# Reading a nanobody interface on a mycobacterial IPT/TIG domain protein

The target is an IPT/TIG domain-containing protein from Mycobacterium, and the sequence shown may be just one domain of it.

Target sequence: MANDAPDAPAPPPQPAPPAGPVITAVGGRVLITGAGFLPNHSVTVRITRAGDDIADYLTYTTDADGRLSATLPPTAVAETAQIAASDHRPDPHGDHGLLWSNTVTVADGA

The site lies across strands that include target Thr44 and Asp56 to Thr59, and loops carrying Gly51 to Ala55, Pro73, His88, His96 and Leu98. The binder is a nanobody of 114 residues, numbered sequentially along the chain, as is the target.

Starting nanobody: QVQLVESGGGLVQVGGSLRLSCVVSGSDIDLYVLGWYRQAPGKRREMVADIFPDGNALYAGSVKGRFTISRDNAKKTSYLQMNNVKPEDTGVYYCRLTPGDSYWGQGTQVTVSS

A model of the two together, with the target as the first chain:
């Protein structure tokens, strides 16, 4: 019983590098998953469509591990759309001064 | 029924200031994005500013540093403070609430005169 020292283990391995938030469109259209967001935090999903300068927004909350699971309404992606997400951390190099994920494209009819 | 009513538009001289207000009825706003958009004659409606539920905001590059969007969730109101206005700021300004589908106000005219 020589090694009873109560040390905290390192957190589990992160699913992605600590570069910033990343999202993926799962199954092509309506499920957006992501990681690297602030935990238990509001995330804005921005939806932009070709020929439309006006974005739509949806709000979701991340889990305790900073992961996003966002089921988009089918009407939001009825046309080909570009999707990015932000937990609103500041980034002077980011679009409009905010930190955004990568952009994913959800293609109509794919 | 969700209604958005803009006010505060009018005539303003170049370099002047104007404050727009948008009162929302028929919905909470606490969890939704509020925005201000504008349309000049013959042009498409464009984003001016969006403000998120947590108070962070996006601005069009042409207004950054001059305009400030804010929200008062208790009053269900969005504000757009327009400072140092320019002739290109002329247009109809629309309030937007985005709970998934978008709701729009009727618009308020802003005219910048030299």

Nothing here has been measured; every structure and every effect on binding is a prediction. Each design is made from, and compared with, the best one so far, called the parent. All swaps are in the nanobody, and residues of the target are marked as such.

## Val33Ile and Leu58Tyr

Do Val33Ile in CDR1 and Leu58Tyr in CDR2 together tend to improve binding or spoil it?

Result: They are predicted to spoil it badly, and the parent stays.

In the parent, Val33 rests against target Tyr57, and Leu58 against target His96 and Leu98. The new design has no dependable placement on the target, so its contacts cannot be read. Both side chains grow, which suggests crowding, but neither swap can be blamed individually.

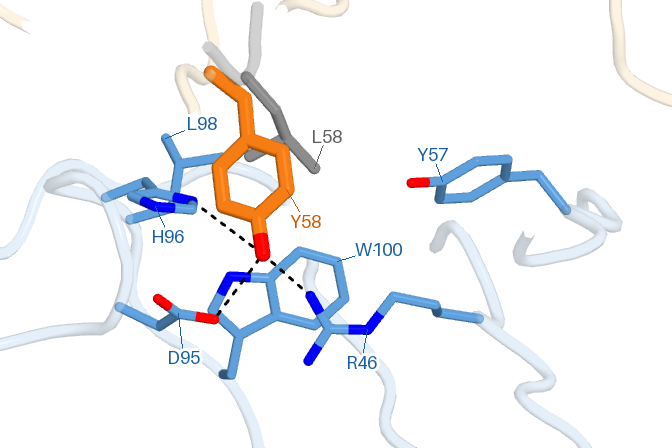
Leu58Tyr near target Tyr57, His96, Leu98 and Trp100, with the old side chain in gray, the new one in orange and target residues in blue. These views use one predicted model apiece and draw its polar contacts as dashes; the text follows the consensus of the predictions, so the two can differ.

## Asp50Trp and Pro53Met

Would ordering Asp50Trp with Pro53Met, both in CDR2, give us a better binder?

Result: No, a much worse one is expected, so we keep the parent.

Asp50 lies against target Tyr57 and hydrogen-bonds to it, while Pro53 only grazes target Thr59. No convincing complex emerges after the swaps. Tryptophan replaces a small hydrogen-bond acceptor with a bulky ring system, and losing proline may loosen the loop. Either could be responsible.

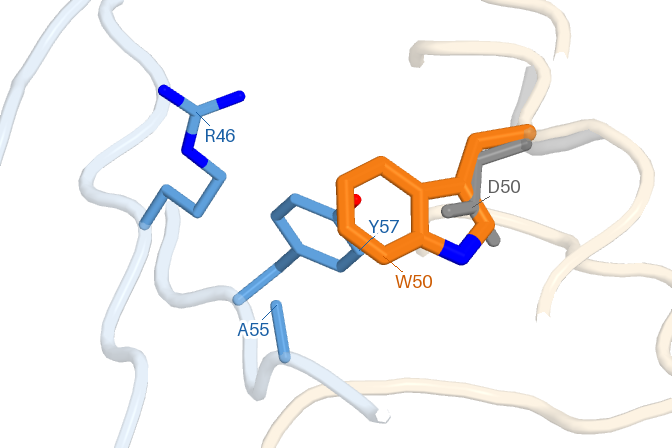
Asp50Trp, laid onto the parent's pose, near target Arg46, Ala55 and Tyr57.

## Leu31Phe

In which direction, if any, does Leu31Phe in CDR1 move binding?

Result: Predicted binding stays about level, and the swap is not kept.

Leu31 brushes target Thr59, and phenylalanine makes similarly faint contact with target Ser42 and Thr59. A larger hydrophobic group pays off when it has a surface to bury itself against, and at this polar edge it seems to find little.

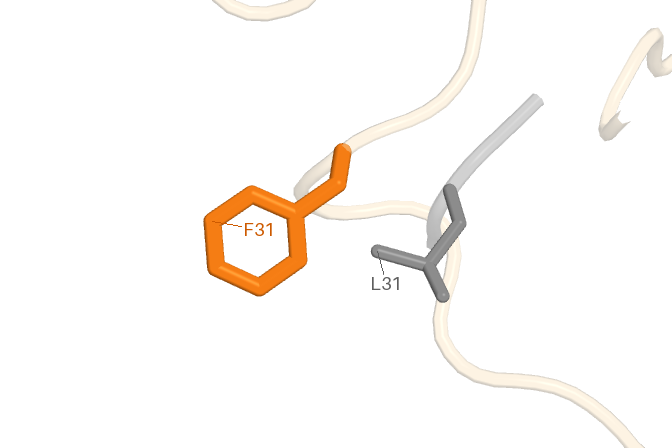
Leu31Phe, with no target residue close enough to be drawn.

## Leu58Trp

How does Leu58Trp in CDR2 change binding?

Result: It erodes predicted binding, so the parent stands.

Leucine's fit against target His96 and Leu98 gives way to a complex too uncertain to interpret. This time position 58 changes alone. Since the tyrosine design also lost ground, a fair inference is that this spot has trouble housing a large, flat ring.

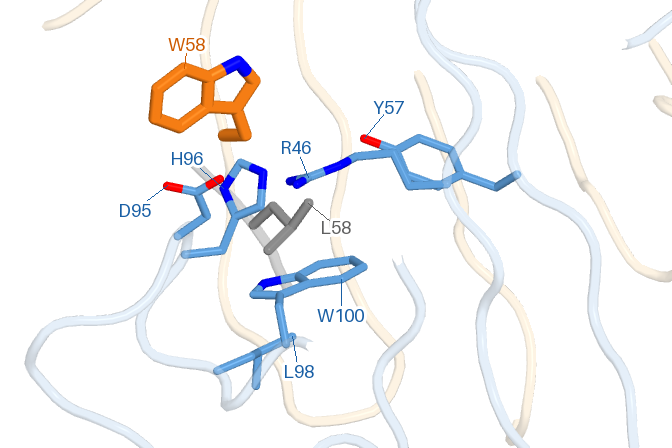
Leu58Trp near target Tyr57, His96, Leu98 and Trp100.

## Asp50Asn

Which better describes the CDR2 variant Asp50Asn: stronger than the parent, or weaker?

Result: Weaker, by prediction, and we leave it behind.

Asparagine is nearly the size of aspartate, yet the design no longer settles reliably on the target. The swap removes a negative charge and turns one accepting oxygen into a donating amide group. The carboxylate may be the better partner for the hydroxyl of target Tyr57, or it may help organize the nanobody's own surface.

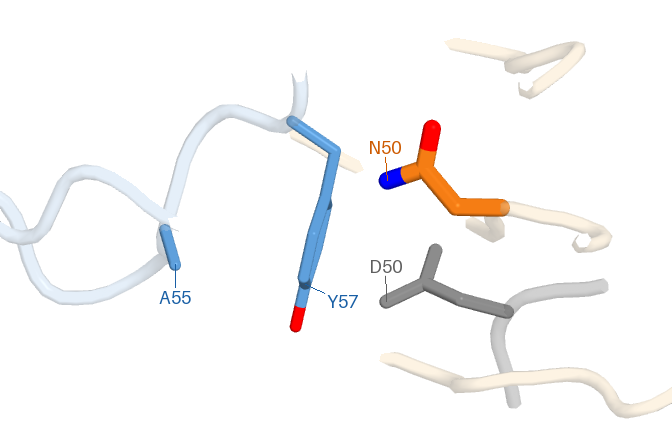
Asp50Asn near target Ala55 and Tyr57.

## Phe52Arg and Asp54Gly

Is the design with Phe52Arg and Asp54Gly, both in CDR2, predicted to bind more strongly?

Result: No, it appears to bind far more weakly, and the parent is retained.

Phe52 nestles among target Thr44, Tyr57, His88, Leu98 and Trp100, while Asp54 touches and hydrogen-bonds to target His88. The variant's position on the target is unresolved. Putting a charge into a largely aromatic patch while deleting the neighboring hydrogen bond plausibly costs on both sides, though we cannot divide the loss.

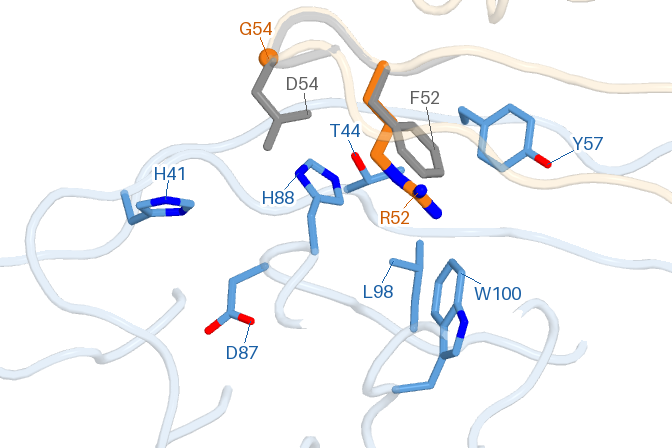
Phe52Arg and Asp54Gly, laid onto the parent's pose, near target Thr44, Tyr57, His88, Leu98 and Trp100.

## Leu58Gln and Arg96Ser

Do Leu58Gln in CDR2 and Arg96Ser in CDR3 tend to help binding or harm it?

Result: The prediction is severe harm, so neither goes forward.

Arg96 forms a salt bridge with target Asp56 and a hydrogen bond to the backbone of target Ala55. Serine is too short and has no charge to replace them. Glutamine, meanwhile, makes polar the side chain that met target His96 and Leu98. Both are plausible costs, but there is no trustworthy modelled complex to check them against.

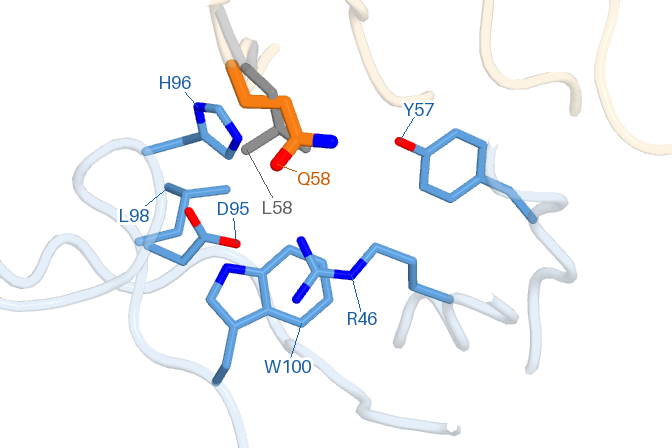
Leu58Gln, laid onto the parent's pose, near target Tyr57, His96, Leu98 and Trp100.

## Asn56Thr and Gly100Glu

Would ordering Asn56Thr in CDR2 with Gly100Glu in CDR3 get us a better binder?

Result: Yes, a much better one is predicted, and it becomes the parent.

Asn56 lay against target His88. Threonine keeps that contact and adds target Leu98, which Phe52 now lets go. Glu100, like the glycine before it, only skims target Tyr57 and Leu58. Threonine's methyl group may suit the nonpolar leucine, and replacing glycine may steady CDR3. Still, these modest contact changes do not explain so large a gain, and the credit belongs to the pair.

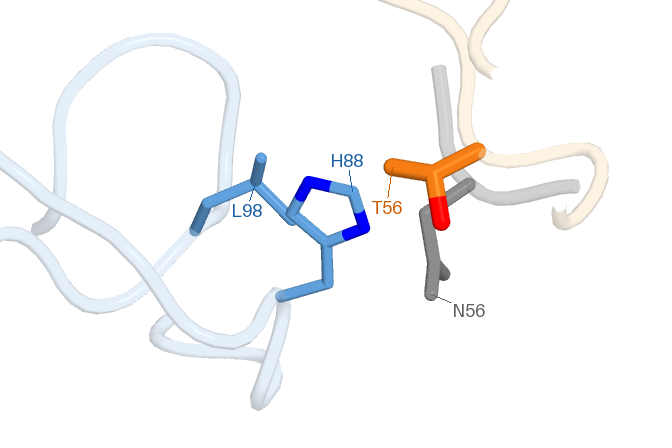
Asn56Thr beside target His88 and Leu98.

## Leu58Ile

Which way, if either, does Leu58Ile in CDR2 shift binding?

Result: Upward. Predicted binding improves, and this design is the new parent.

Isoleucine meets the same target residues as leucine, His96 and Leu98, while framework Trp104 loses touch with target Ile54. The contacts alone do not account for the gain. Isoleucine has leucine's volume but branches nearer the backbone, so it may fit more snugly or better support the local strand.

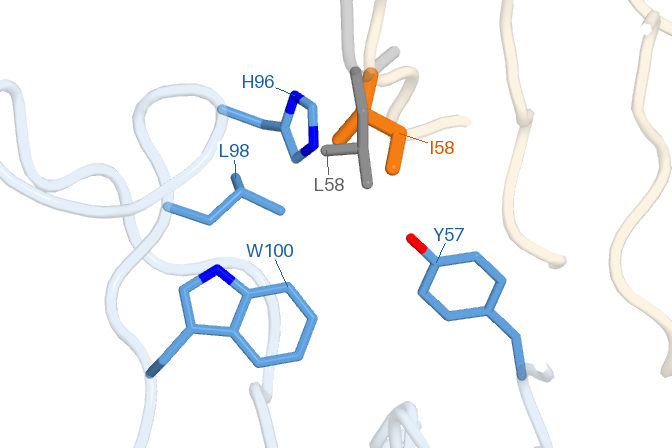
Leu58Ile near target Tyr57, His96, Leu98 and Trp100.

## Val33Ile and Asp50Leu

What do Val33Ile in CDR1 and Asp50Leu in CDR2 do to binding?

Result: They erode it in the prediction, and the parent is unchanged.

Both positions touch target Tyr57 before and after, and in this parent Asp50 shows no hydrogen bond to lose. Elsewhere, Phe52 slips off target Tyr57, and framework Arg44 comes against target Asp53. The added bulk may displace the phenylalanine from the tyrosine. The loss of aspartate's charge could also matter, as Asp50Asn suggested.

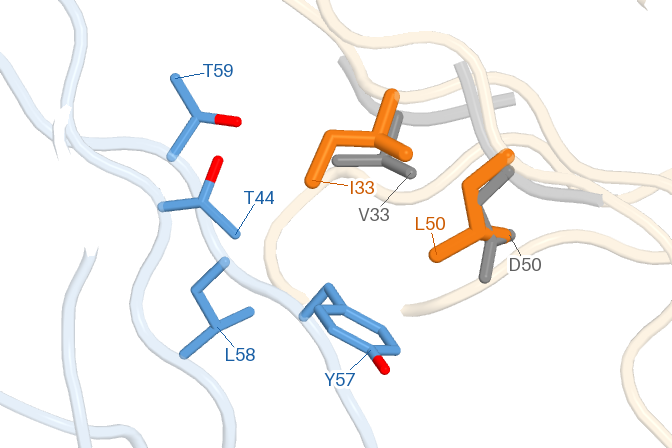
Val33Ile and Asp50Leu near target Thr44, Tyr57, Leu58 and Thr59.

## Ile58Val

Is the CDR2 variant Ile58Val a stronger binder than its parent, or a weaker one?

Result: A weaker one, as modelled, so isoleucine stays.

Valine still reaches target His96 and Leu98, and it shares isoleucine's branching, but it is one carbon shorter. Branching alone is therefore not enough. With aromatic rings also faring poorly, the likely preference is for a medium-sized aliphatic side chain that fills the space without overfilling it.

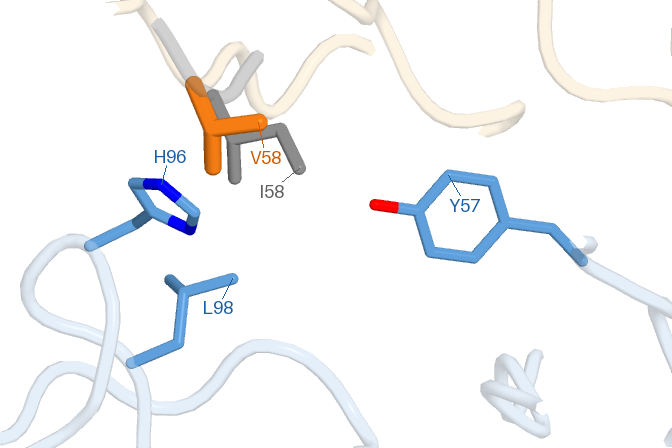
Ile58Val near target Tyr57, His96 and Leu98.

## Leu31Asn and Pro99Asn

Are Leu31Asn in CDR1 and Pro99Asn in CDR3 predicted to strengthen binding?

Result: Yes, the design appears to bind more strongly, and it takes over as parent.

Leu31 and Pro99 made only glancing contact, with target Thr59 and Leu58 respectively. Now the backbone of Asn31 hydrogen-bonds to target Thr59, and Asn99 hydrogen-bonds to that threonine's backbone. Around target Tyr57, Glu100 gains a backbone-to-backbone hydrogen bond, Asp50 recovers its hydrogen bond, and Thr98 comes back into contact.

An exposed strand edge offers backbone groups in need of partners. Removing proline may let CDR3 line up along it, although the two swaps are not tested separately.

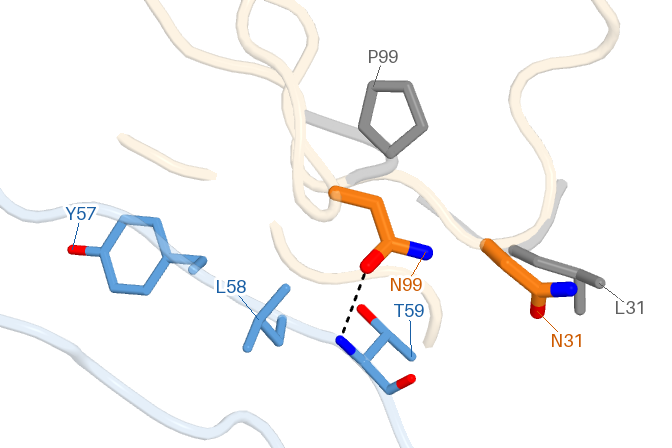
Pro99Asn and Leu31Asn near target Tyr57, Leu58 and Thr59.

## Phe52Leu and Thr56Ser

Do Phe52Leu and Thr56Ser, both in CDR2, tend to improve binding or spoil it?

Result: They spoil predicted binding by a wide margin, and we keep the parent.

Phe52 spans target Thr44, Tyr57 and His88, whereas leucine reaches only the histidine. Thr56 touches target His88 and Leu98, whereas serine keeps only the leucine. Each swap preserves a broad chemical character but trims the side chain, and together they probably leave the surface around target His88 poorly covered.

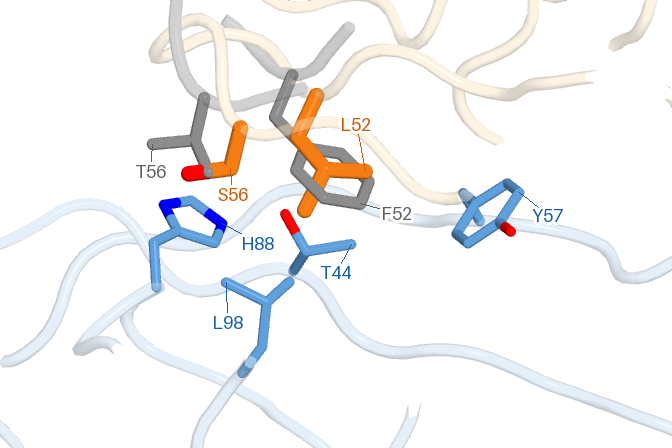
Phe52Leu and Thr56Ser near target Thr44, Tyr57, His88 and Leu98.

## Phe52Val and Tyr59Ser

Would ordering Phe52Val with Tyr59Ser, both in CDR2, give us a better binder?

Result: No, a far worse one is expected, so both are dropped.

Valine retains target Thr44 and His88 but loses target Tyr57. Ser59 keeps the backbone hydrogen bond that Tyr59 made to target His96. The visible loss is at position 52, echoing the leucine design, but removing the Tyr59 ring could also disturb the nanobody itself.

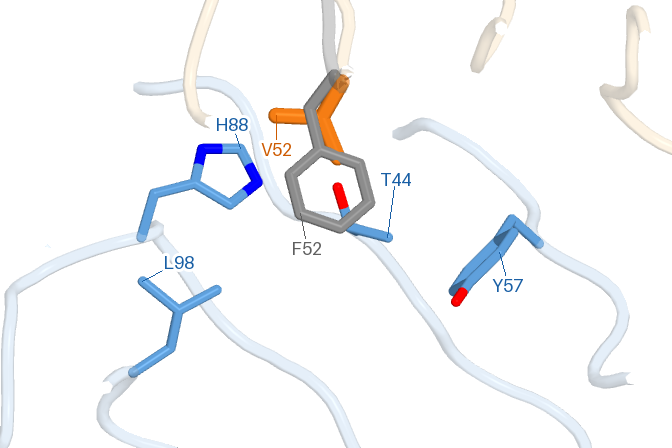
Phe52Val near target Thr44, Tyr57, His88 and Leu98.

## Arg96Val and Glu100Tyr

In which direction, if any, do Arg96Val and Glu100Tyr in CDR3 move binding?

Result: Downward. Predicted binding deteriorates, and the parent remains.

Val96 has no lasting contact with the target, giving up arginine's salt bridge to target Asp56 and hydrogen bond to the backbone of target Ala55. Tyr100 keeps glutamate's backbone bond to target Tyr57 and its contact with target Pro73. It also spreads onto target Leu58, Thr75 and Ala76, hydrogen-bonding to the threonine. The lost charge pair probably outweighs this broader contact, but tyrosine's own effect is unknown.

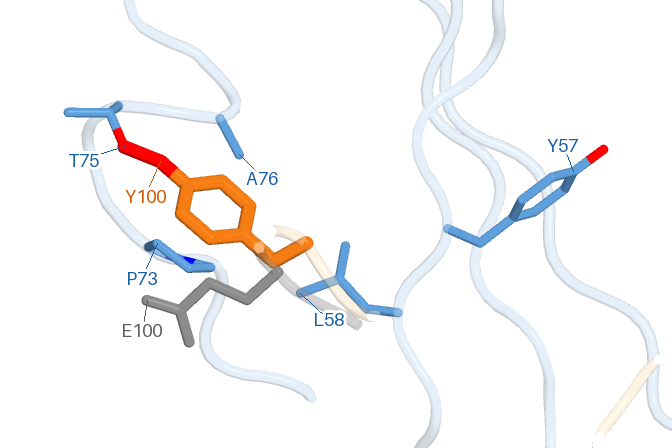
Glu100Tyr near target Tyr57, Leu58, Pro73, Thr75 and Ala76.

## Val33Arg and Tyr59Leu

How do Val33Arg in CDR1 and Tyr59Leu in CDR2 change binding?

Result: They erode predicted binding sharply, and neither is adopted.

In the parent, Val33 sits against target Tyr57 and the Tyr59 backbone bonds to target His96. The variant finds no credible binding position. A long, charged arginine may be hard to fit where valine sat, and leucine, though able to make the same backbone bond, lacks any support the tyrosine ring provides.

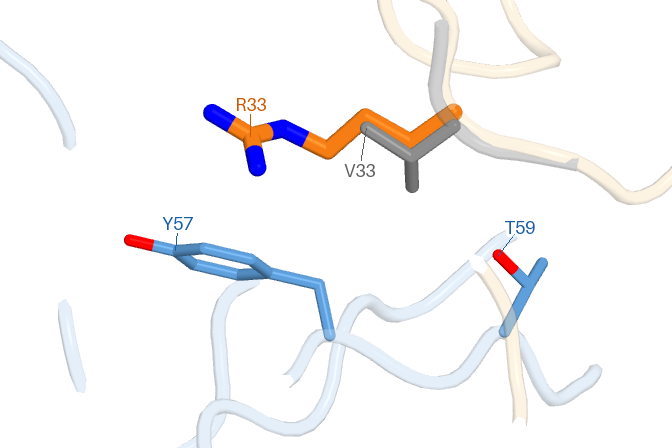
Val33Arg near target Tyr57 and Thr59.

## What this target wants from a binder

The best design carries Leu31Asn, Asn56Thr, Leu58Ile, Pro99Asn and Gly100Glu. It is predicted to bind far better than the starting nanobody, with a confidently modelled interface.

Final nanobody: QVQLVESGGGLVQVGGSLRLSCVVSGSDIDNYVLGWYRQAPGKRREMVADIFPDGTAIYAGSVKGRFTISRDNAKKTSYLQMNNVKPEDTGVYYCRLTNEDSYWGQGTQVTVSS

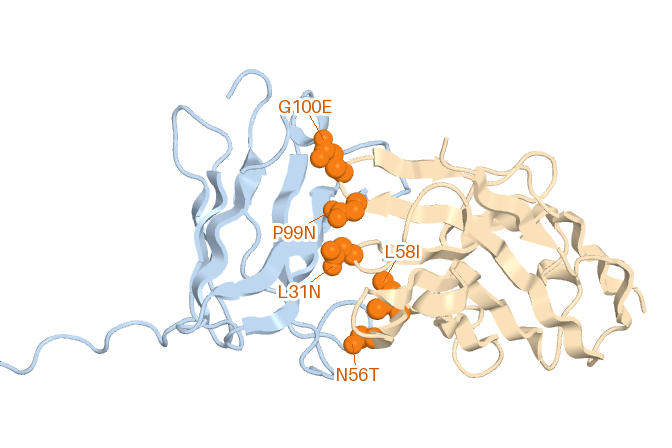
The whole final complex, with the target in pale blue, the binder in pale orange and the side chains that differ from the start as orange spheres.

The predictions favor a close fit around target Tyr57, made by a small Val33, an acidic Asp50, an aromatic Phe52 and Thr98. Beside this, Asp54 hydrogen-bonds to target His88, Thr56 covers target His88 and Leu98, and a medium-sized aliphatic Ile58 meets target His96 and Leu98.

Along the target strand, they favor hydrogen bonding: Asn31 and Asn99 with target Thr59, and the Glu100 backbone with target Tyr57. They also favor a long, positive Arg96 for target Asp56. The framework completes the interface, with Tyr37, Arg45 and Trp104 against target Ile54 and Arg44 pairing with target Asp53, though these positions are never varied.

The clearest things to avoid are a large ring or a shorter side chain at position 58, and loss of the carboxylate at 50. Designs that enlarge Val33 or replace Phe52, Tyr59 or Arg96 also fare worse in the predictions, but always alongside another swap, so those warnings are less certain.